# Mutating a nanobody against a bacterial DUF523 domain-containing protein

The target, a DUF523 domain-containing protein from bacteria: MARRSRRLILLAHCILNQNAVVQPLARAPAVLQGVVSACVEAGVGLLQLPCPEMVARGPERAQDDRRGYDNDAYRALCRNLLAPLVAQVRAYRDAGYEVVGLVGIGNSPSCGLDTTNEGGARPGRGVFMEELLALLPELEGRYLEVPRRYGQDPAVTAAFDVRLQSFCAKGDLP

The starting nanobody, numbered sequentially like the target: QVQLVESGGGLVQVGGSLRLSCVVSGSISTLGELGWYRQAPGKRREMVADIFAVGITVYAGSVKGRFTISRDNAKKTSYLQMNNVKPEDTGVYYCRLIGRGDYWGQGTQVTVSS

Every structure and binding outcome here comes from computation rather than experiment.

## CDR3 and its partners in the other loops

With Phe52Trp in CDR2 and Gly99Trp in CDR3, the binder was predicted to bind worse than the starting design, the first incumbent. Phe52 had rested against target Ala56, Ala73 and Leu77. In a different pose, Trp52 met target Ala56, Arg57, Tyr69 and Tyr74. Gly99 had made a backbone hydrogen bond with target Ala62, whereas Trp99 found no lasting partner. Either bulky ring may have displaced the binder.

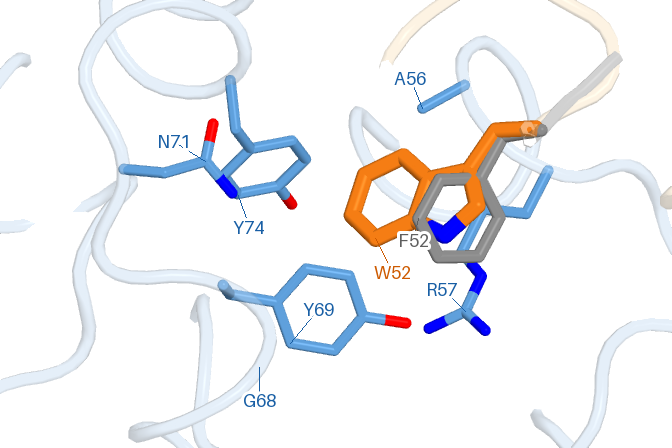
Phe52Trp near target Ala56, Arg57, Tyr69 and Tyr74, with the old binder laid onto the new pose (old side chain gray, new one orange, target residues blue). In every panel, a dashed line is a polar contact in that particular model; the description keeps to bonds found in a majority of the models.

For Ile98Tyr with Arg100Leu, both in CDR3, predicted binding fell sharply. Ile98 had leaned on target Arg57, and Arg100 had formed a salt bridge with target Glu60. The mutant could not be placed reliably, so its contacts were unknown. Leucine cannot pair with a carboxylate, but the larger ring at 98 could also have been responsible.

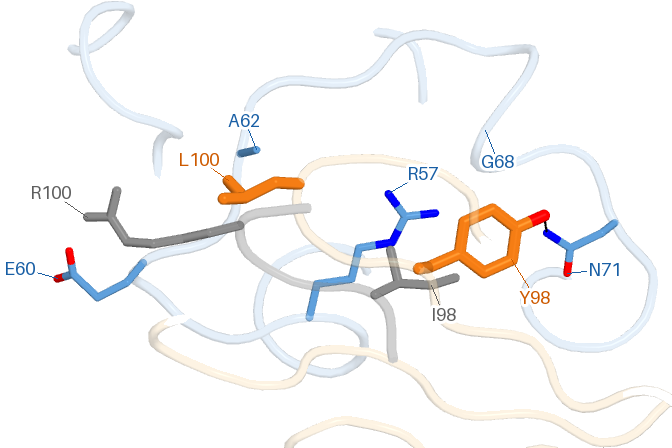
Ile98Tyr and Arg100Leu with target Arg57, Glu60 and Ala62.

The mutant combining Glu33Leu in CDR1 with Ile98Tyr was a far weaker predicted binder than the incumbent. Both original residues had engaged target Arg57, Glu33 through a salt bridge and Ile98 through packing. No dependable binding mode emerged, perhaps because that arginine's charge partner and nonpolar neighbor changed together.

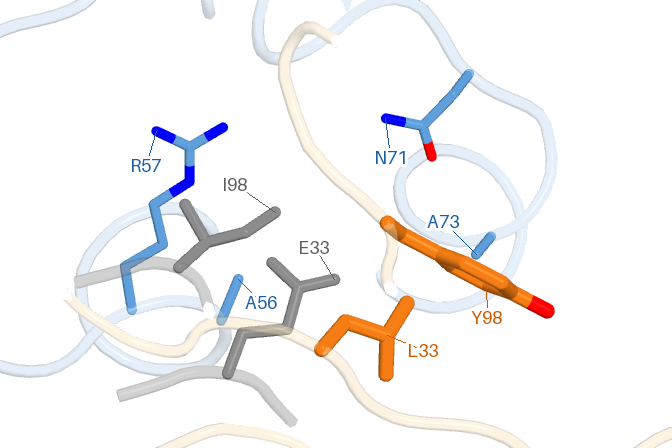
Glu33Leu and Ile98Tyr with target Ala56, Arg57, Asn71 and Ala73.

The Gly99Ala mutant lost predicted affinity. The backbone hydrogen bond to target Ala62 dwindled to a faint touch, and the salt bridge from neighboring Arg100 to target Glu60 disappeared. New contacts from binder Met47 and Asp50 to target Ala73 did not compensate. Glycine permits backbone shapes that other residues resist, and CDR3 may have needed one here.

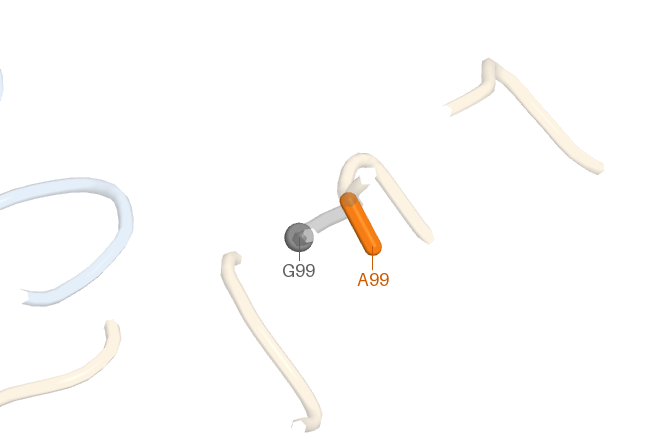
Gly99Ala, with no target residue close enough to be drawn.

## CDR2 and the target helices

When Ile56Tyr and Val58Ser were made in CDR2, the binder was predicted to bind better. Ile56 had reached only target Leu77, while Tyr56 spanned target Val55, Leu77 and Leu81. Ser58 kept valine's contact with target Ala73. A broad ring covering this hydrophobic patch was the likelier source of the gain, though neither mutation was tested alone. Both were carried forward in the new incumbent.

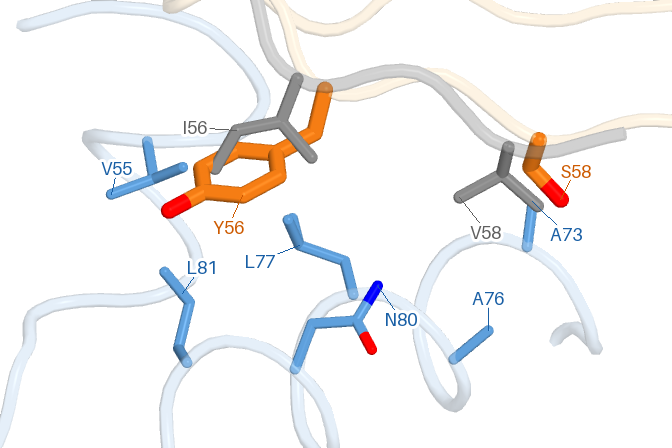
Ile56Tyr and Val58Ser with target Val55, Ala73, Leu77 and Leu81.

For Glu33Asp with Val54Ala in CDR2, the predicted direction was steeply downward. Val54 had both packed against target Val55 and hydrogen-bonded to it, backbone to backbone. The mutant's placement was too uncertain to read. Aspartate keeps the charge but may fall short of target Arg57, and alanine offers less surface for packing.

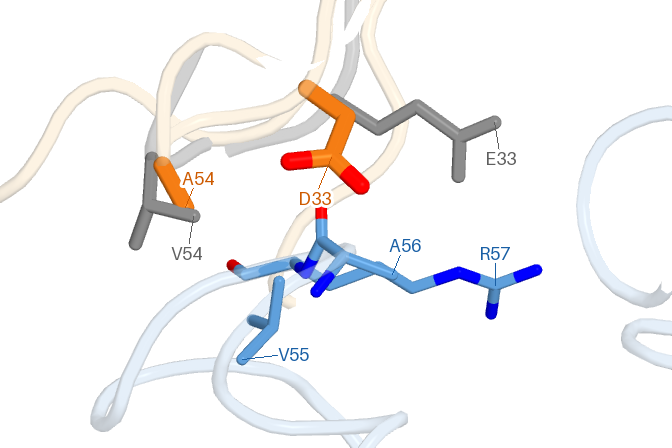
Glu33Asp and Val54Ala laid onto the earlier pose, with target Val55, Ala56 and Arg57.

The mutant with Ala53Ile and Ser58Asp, both in CDR2, was modelled as a much weaker binder than the incumbent. Ala53 had made backbone hydrogen bonds with target Val55 and Ala56 and nestled against target Arg57. The model found no convincing fit. Branching close to the backbone at 53 might have disturbed those bonds, or Asp58 might have been repelled by nearby target Asp72.

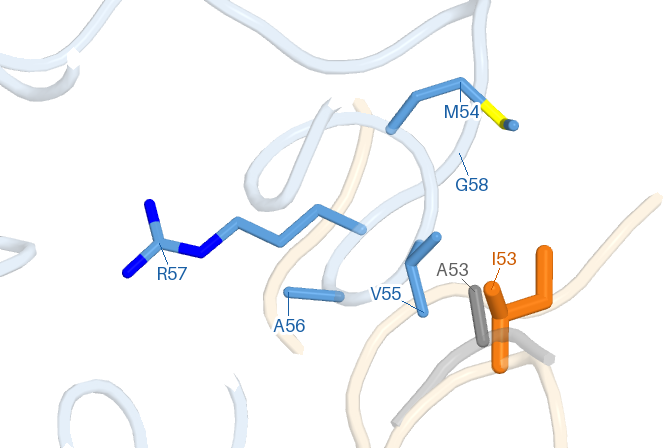
Ala53Ile with target Val55, Ala56, Arg57 and Gly58.

The Ser58Gly and Gly99Pro mutant lost a great deal of predicted affinity. Its binding mode was unresolved. Glycine removed the side chain that had met target Ala73, while proline stiffened CDR3 and removed an amide hydrogen where the backbone had bonded to target Ala62. This fitted the earlier hint that position 99 needs glycine, without isolating it.

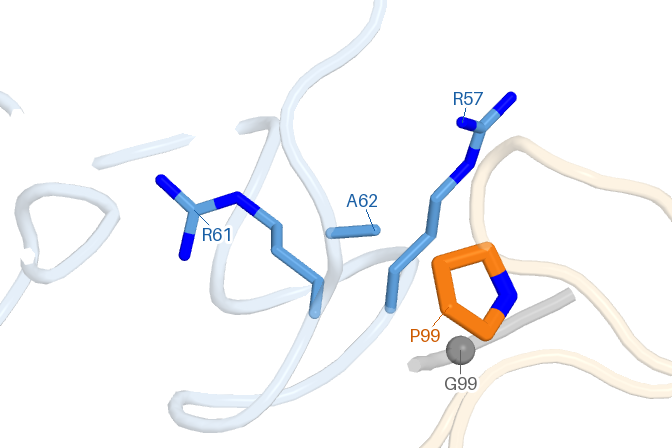
Gly99Pro laid onto the earlier pose, with target Arg57, Arg61 and Ala62.

## Binder position 52 and its surroundings

With Phe52Met and Arg100Tyr, the binder was expected to bind far worse. Methionine put a flexible chain where a flat ring had sat among target Ala56, Ala73 and Leu77. Tyrosine could not reproduce the salt bridge that Arg100 had made while lying against target Glu60. No trustworthy complex was obtained, and either change could have been the cause.

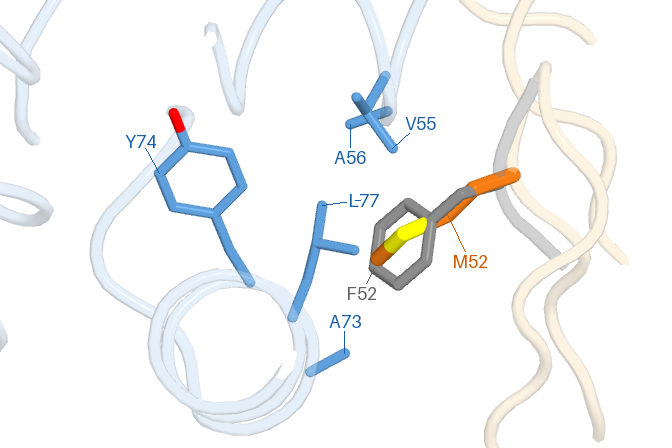
Phe52Met with target Ala56, Ala73, Tyr74 and Leu77.

For Phe52His with Tyr56Arg, computed binding dropped steeply. The original rings had shared target Leu77 and together covered a largely nonpolar surface. The mutant's position remained uncertain, but a polar imidazole and a charged arginine were plausibly poor matches for that surface.

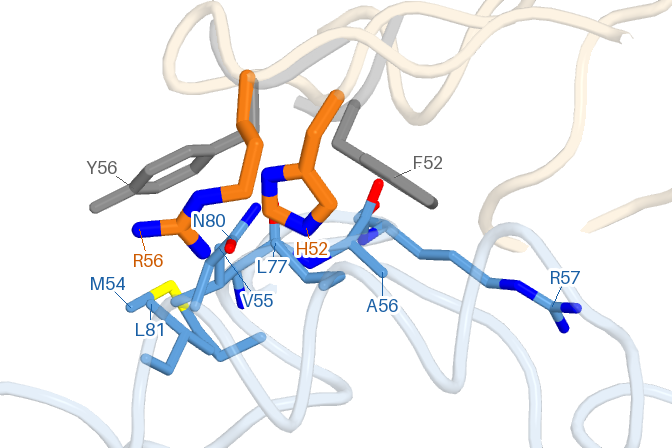
Phe52His and Tyr56Arg laid onto the earlier pose, with target Val55, Ala56, Leu77 and Leu81.

The Glu33Asn and Phe52Val mutant was predicted to be far weaker than the incumbent. It too lacked a reliable docking arrangement. Asparagine removed the charge facing target Arg57, and valine, although hydrophobic, was probably too small to bridge target Ala56, Ala73 and Leu77.

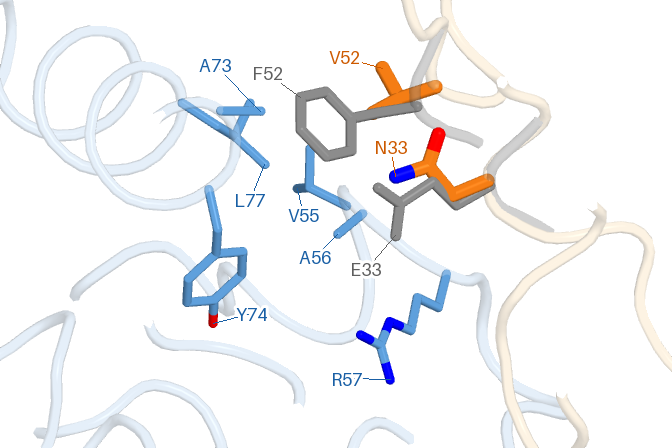
Glu33Asn and Phe52Val laid onto the earlier pose, with target Ala56, Arg57, Ala73 and Leu77.

The mutant carrying Gly32Gln in CDR1 and Asp50Leu in CDR2 lost modelled affinity. Gly32 had grazed target Ala56 and Arg57, but Gln32 held no consistent contact. Leu50 settled against target Ala73, which Asp50 had only brushed. The binder shifted, pairing its Arg96 with target Asp72 and bringing its Ile98 to target Asn71 and Ala73. However, binder Ala53 and Val54 lost their backbone bonds to target Val55, and Ser58 left target Ala73. The new contacts apparently did not repay these losses.

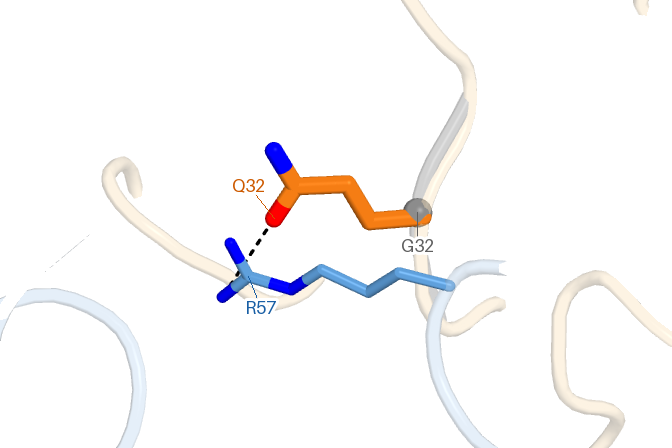
Gly32Gln with target Arg57, the old binder laid onto the new pose.

## Binder positions 54 and 58 and the wider interface

With Val54Thr, the binder was predicted to bind about equally well. Threonine, similar in shape to valine, kept the packing and backbone bond with target Val55 and added a side-chain hydrogen bond to that residue's backbone. Meanwhile, binder Ala53 lost its bond to the same residue, so the changes may have cancelled. The incumbent retained Val54.

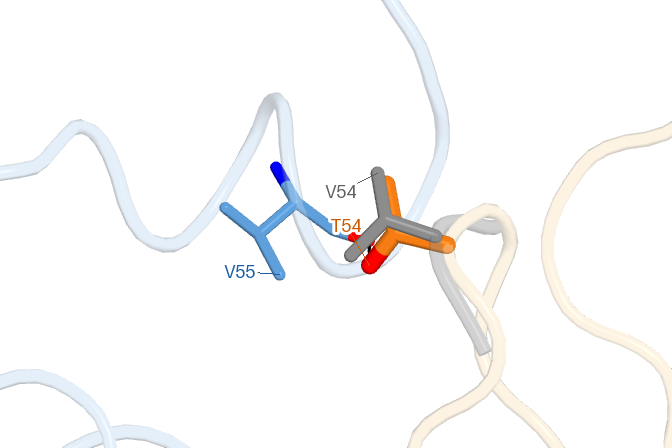
Val54Thr with target Val55.

For Ser58Trp, the predicted direction was upward. Serine had contacted only target Ala73, whereas the indole lay against both Asp72 and Ala73 of that helix. Binder Met47, in the framework, also came into contact with target Ala73. This single mutation suggested that there was unused surface here for a large ring to cover, and the mutant became the incumbent.

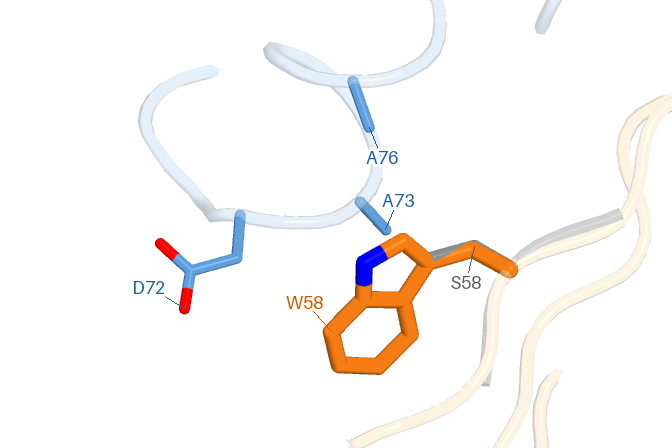
Ser58Trp with target Asp72, Ala73 and Ala76.

The Glu33Ala and Val54Ile mutant was a much weaker predicted binder than the incumbent. Ala33 gave up the salt bridge to target Arg57 and merely skimmed target Ala73. Ile54 touched target Met54 and Val55 but lacked the backbone bond. As the binder shifted, its Trp58 and Met47 lost their target contacts. It paired Arg96 with target Asp72, Arg100 with target Asp64 and Ile98 with target Asn71, yet fresh salt bridges again seemed a poor exchange for the CDR2 fit.

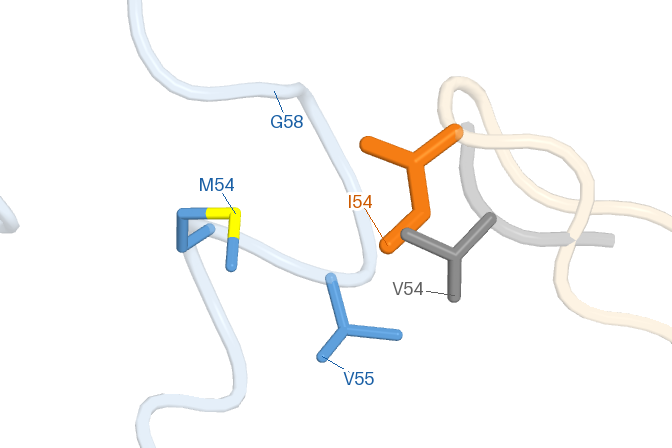
Val54Ile with target Met54, Val55 and Gly58.

The Glu33Tyr and Trp58Ile mutant roughly kept its predicted affinity. In a shifted pose, Tyr33 traded the salt bridge for packing against target Ala56, Arg57, Ala73 and Tyr74. Ile58 lay farther along the helix, at target Ala76, Leu77 and Asn80. Binder Tyr56 gained target Asn80, Arg96 paired with target Asp72, and Ile98 moved from target Arg57 to Asn71. Binder Met47 left target Ala73, and Gly99 lost its bond to target Ala62. Glu33 was thus replaceable in this combination, perhaps because broader packing compensated. The incumbent stayed.

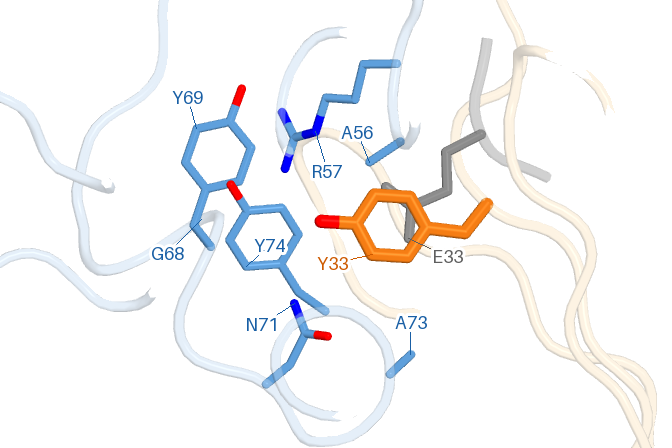
Glu33Tyr with target Ala56, Arg57, Ala73 and Tyr74.

When Val54Asp and Tyr56Trp were made, the binder was expected to bind far worse. Asp54 still touched target Val55, but lost the backbone bond and set a charge against a nonpolar residue. Trp56 kept target Leu77 while exchanging target Val55 and Leu81 for Ala76 and Asn80. The larger ring thus covered less of the hydrophobic patch, although the two effects could not be separated.

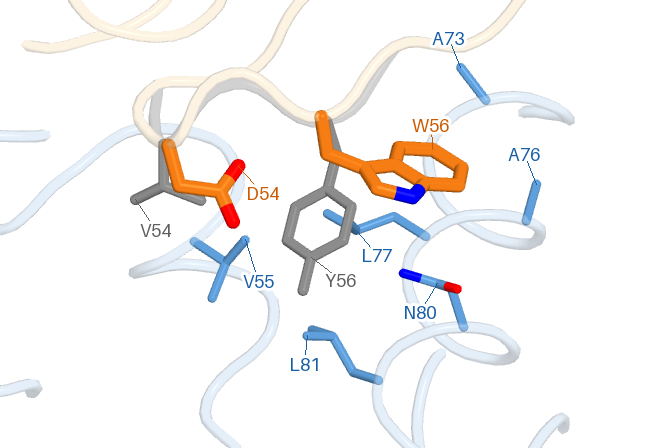
Val54Asp and Tyr56Trp with target Val55, Ala76, Leu77, Asn80 and Leu81.

For Asp50Ser with Ala53Phe, predicted binding rose. Ser50, like aspartate, only brushed target Ala73. Phe53 kept the backbone bond to target Ala56, also bonded to target Val55, and extended its packing from target Arg57 onto the loop residues Gly58 and Pro59. Unlike isoleucine, phenylalanine is unbranched at its first side-chain carbon, which may have let it add surface without disturbing the backbone. Removing the charge at 50 could also have helped. Both mutations were kept.

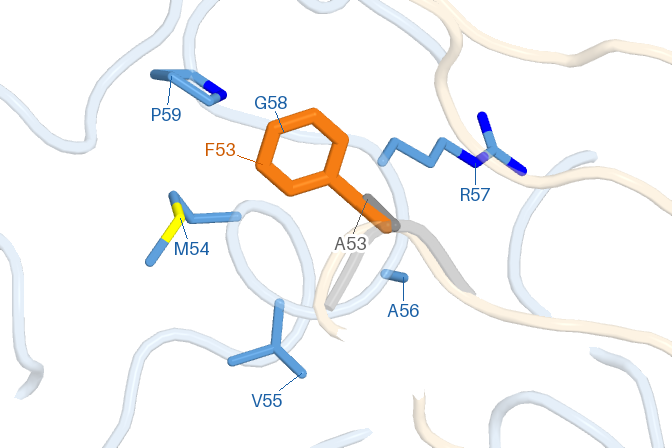
Ala53Phe with target Val55, Ala56, Arg57, Gly58 and Pro59.

## What the target wants from a binder

The best design overall carried Asp50Ser, Ala53Phe, Ile56Tyr and Val58Trp, the last by way of serine. It was predicted to bind far better than the start, with a confidently modelled interface.

Its sequence: QVQLVESGGGLVQVGGSLRLSCVVSGSISTLGELGWYRQAPGKRREMVASIFFVGYTWYAGSVKGRFTISRDNAKKTSYLQMNNVKPEDTGVYYCRLIGRGDYWGQGTQVTVSS

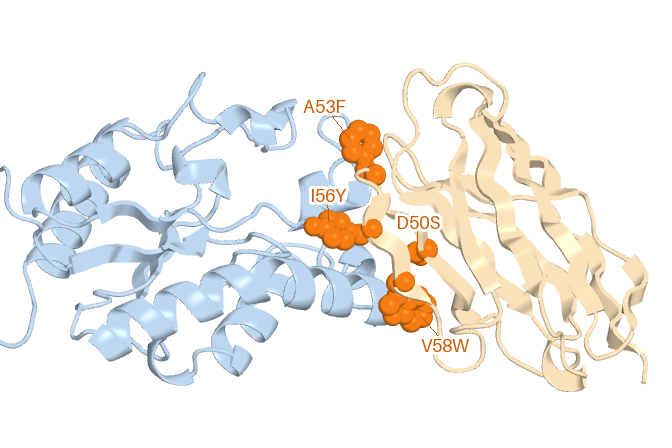
The whole final complex, with the target pale blue, the binder pale orange and side chains that differ from the start as orange spheres.

The predictions favor an aromatic CDR2 anchored by backbone hydrogen bonds from binder positions 53 and 54 to target Val55 and Ala56. Binder Phe52 sits among target Ala56, Ala73 and Leu77, and Phe53 covers target Arg57 through Pro59. Binder Tyr56 spans target Val55, Leu77 and Leu81, while Trp58 rests on target Asp72 and Ala73, with framework Met47 at target Asn71 and Ala73. Position 54 suits a compact branched residue, valine or threonine.

Around this core, they favor binder Glu33 and Ile98 against target Arg57, Gly99 bonded to target Ala62, and Arg100 paired with target Glu60. Tyrosine at 33 was a comparable alternative alongside Ile58, in a shifted pose.

They disfavor replacing Gly99, Phe52 or Arg100, placing charges against the hydrophobic patch, and gaining salt bridges at the expense of the CDR2 backbone bonds. Size alone was no guide, since mutants with tryptophan at 52 or 56 fared worse. Most of these cautions rest on paired mutations, so they are less certain than the predicted preferences for Gly99 and Trp58, which single mutations supported.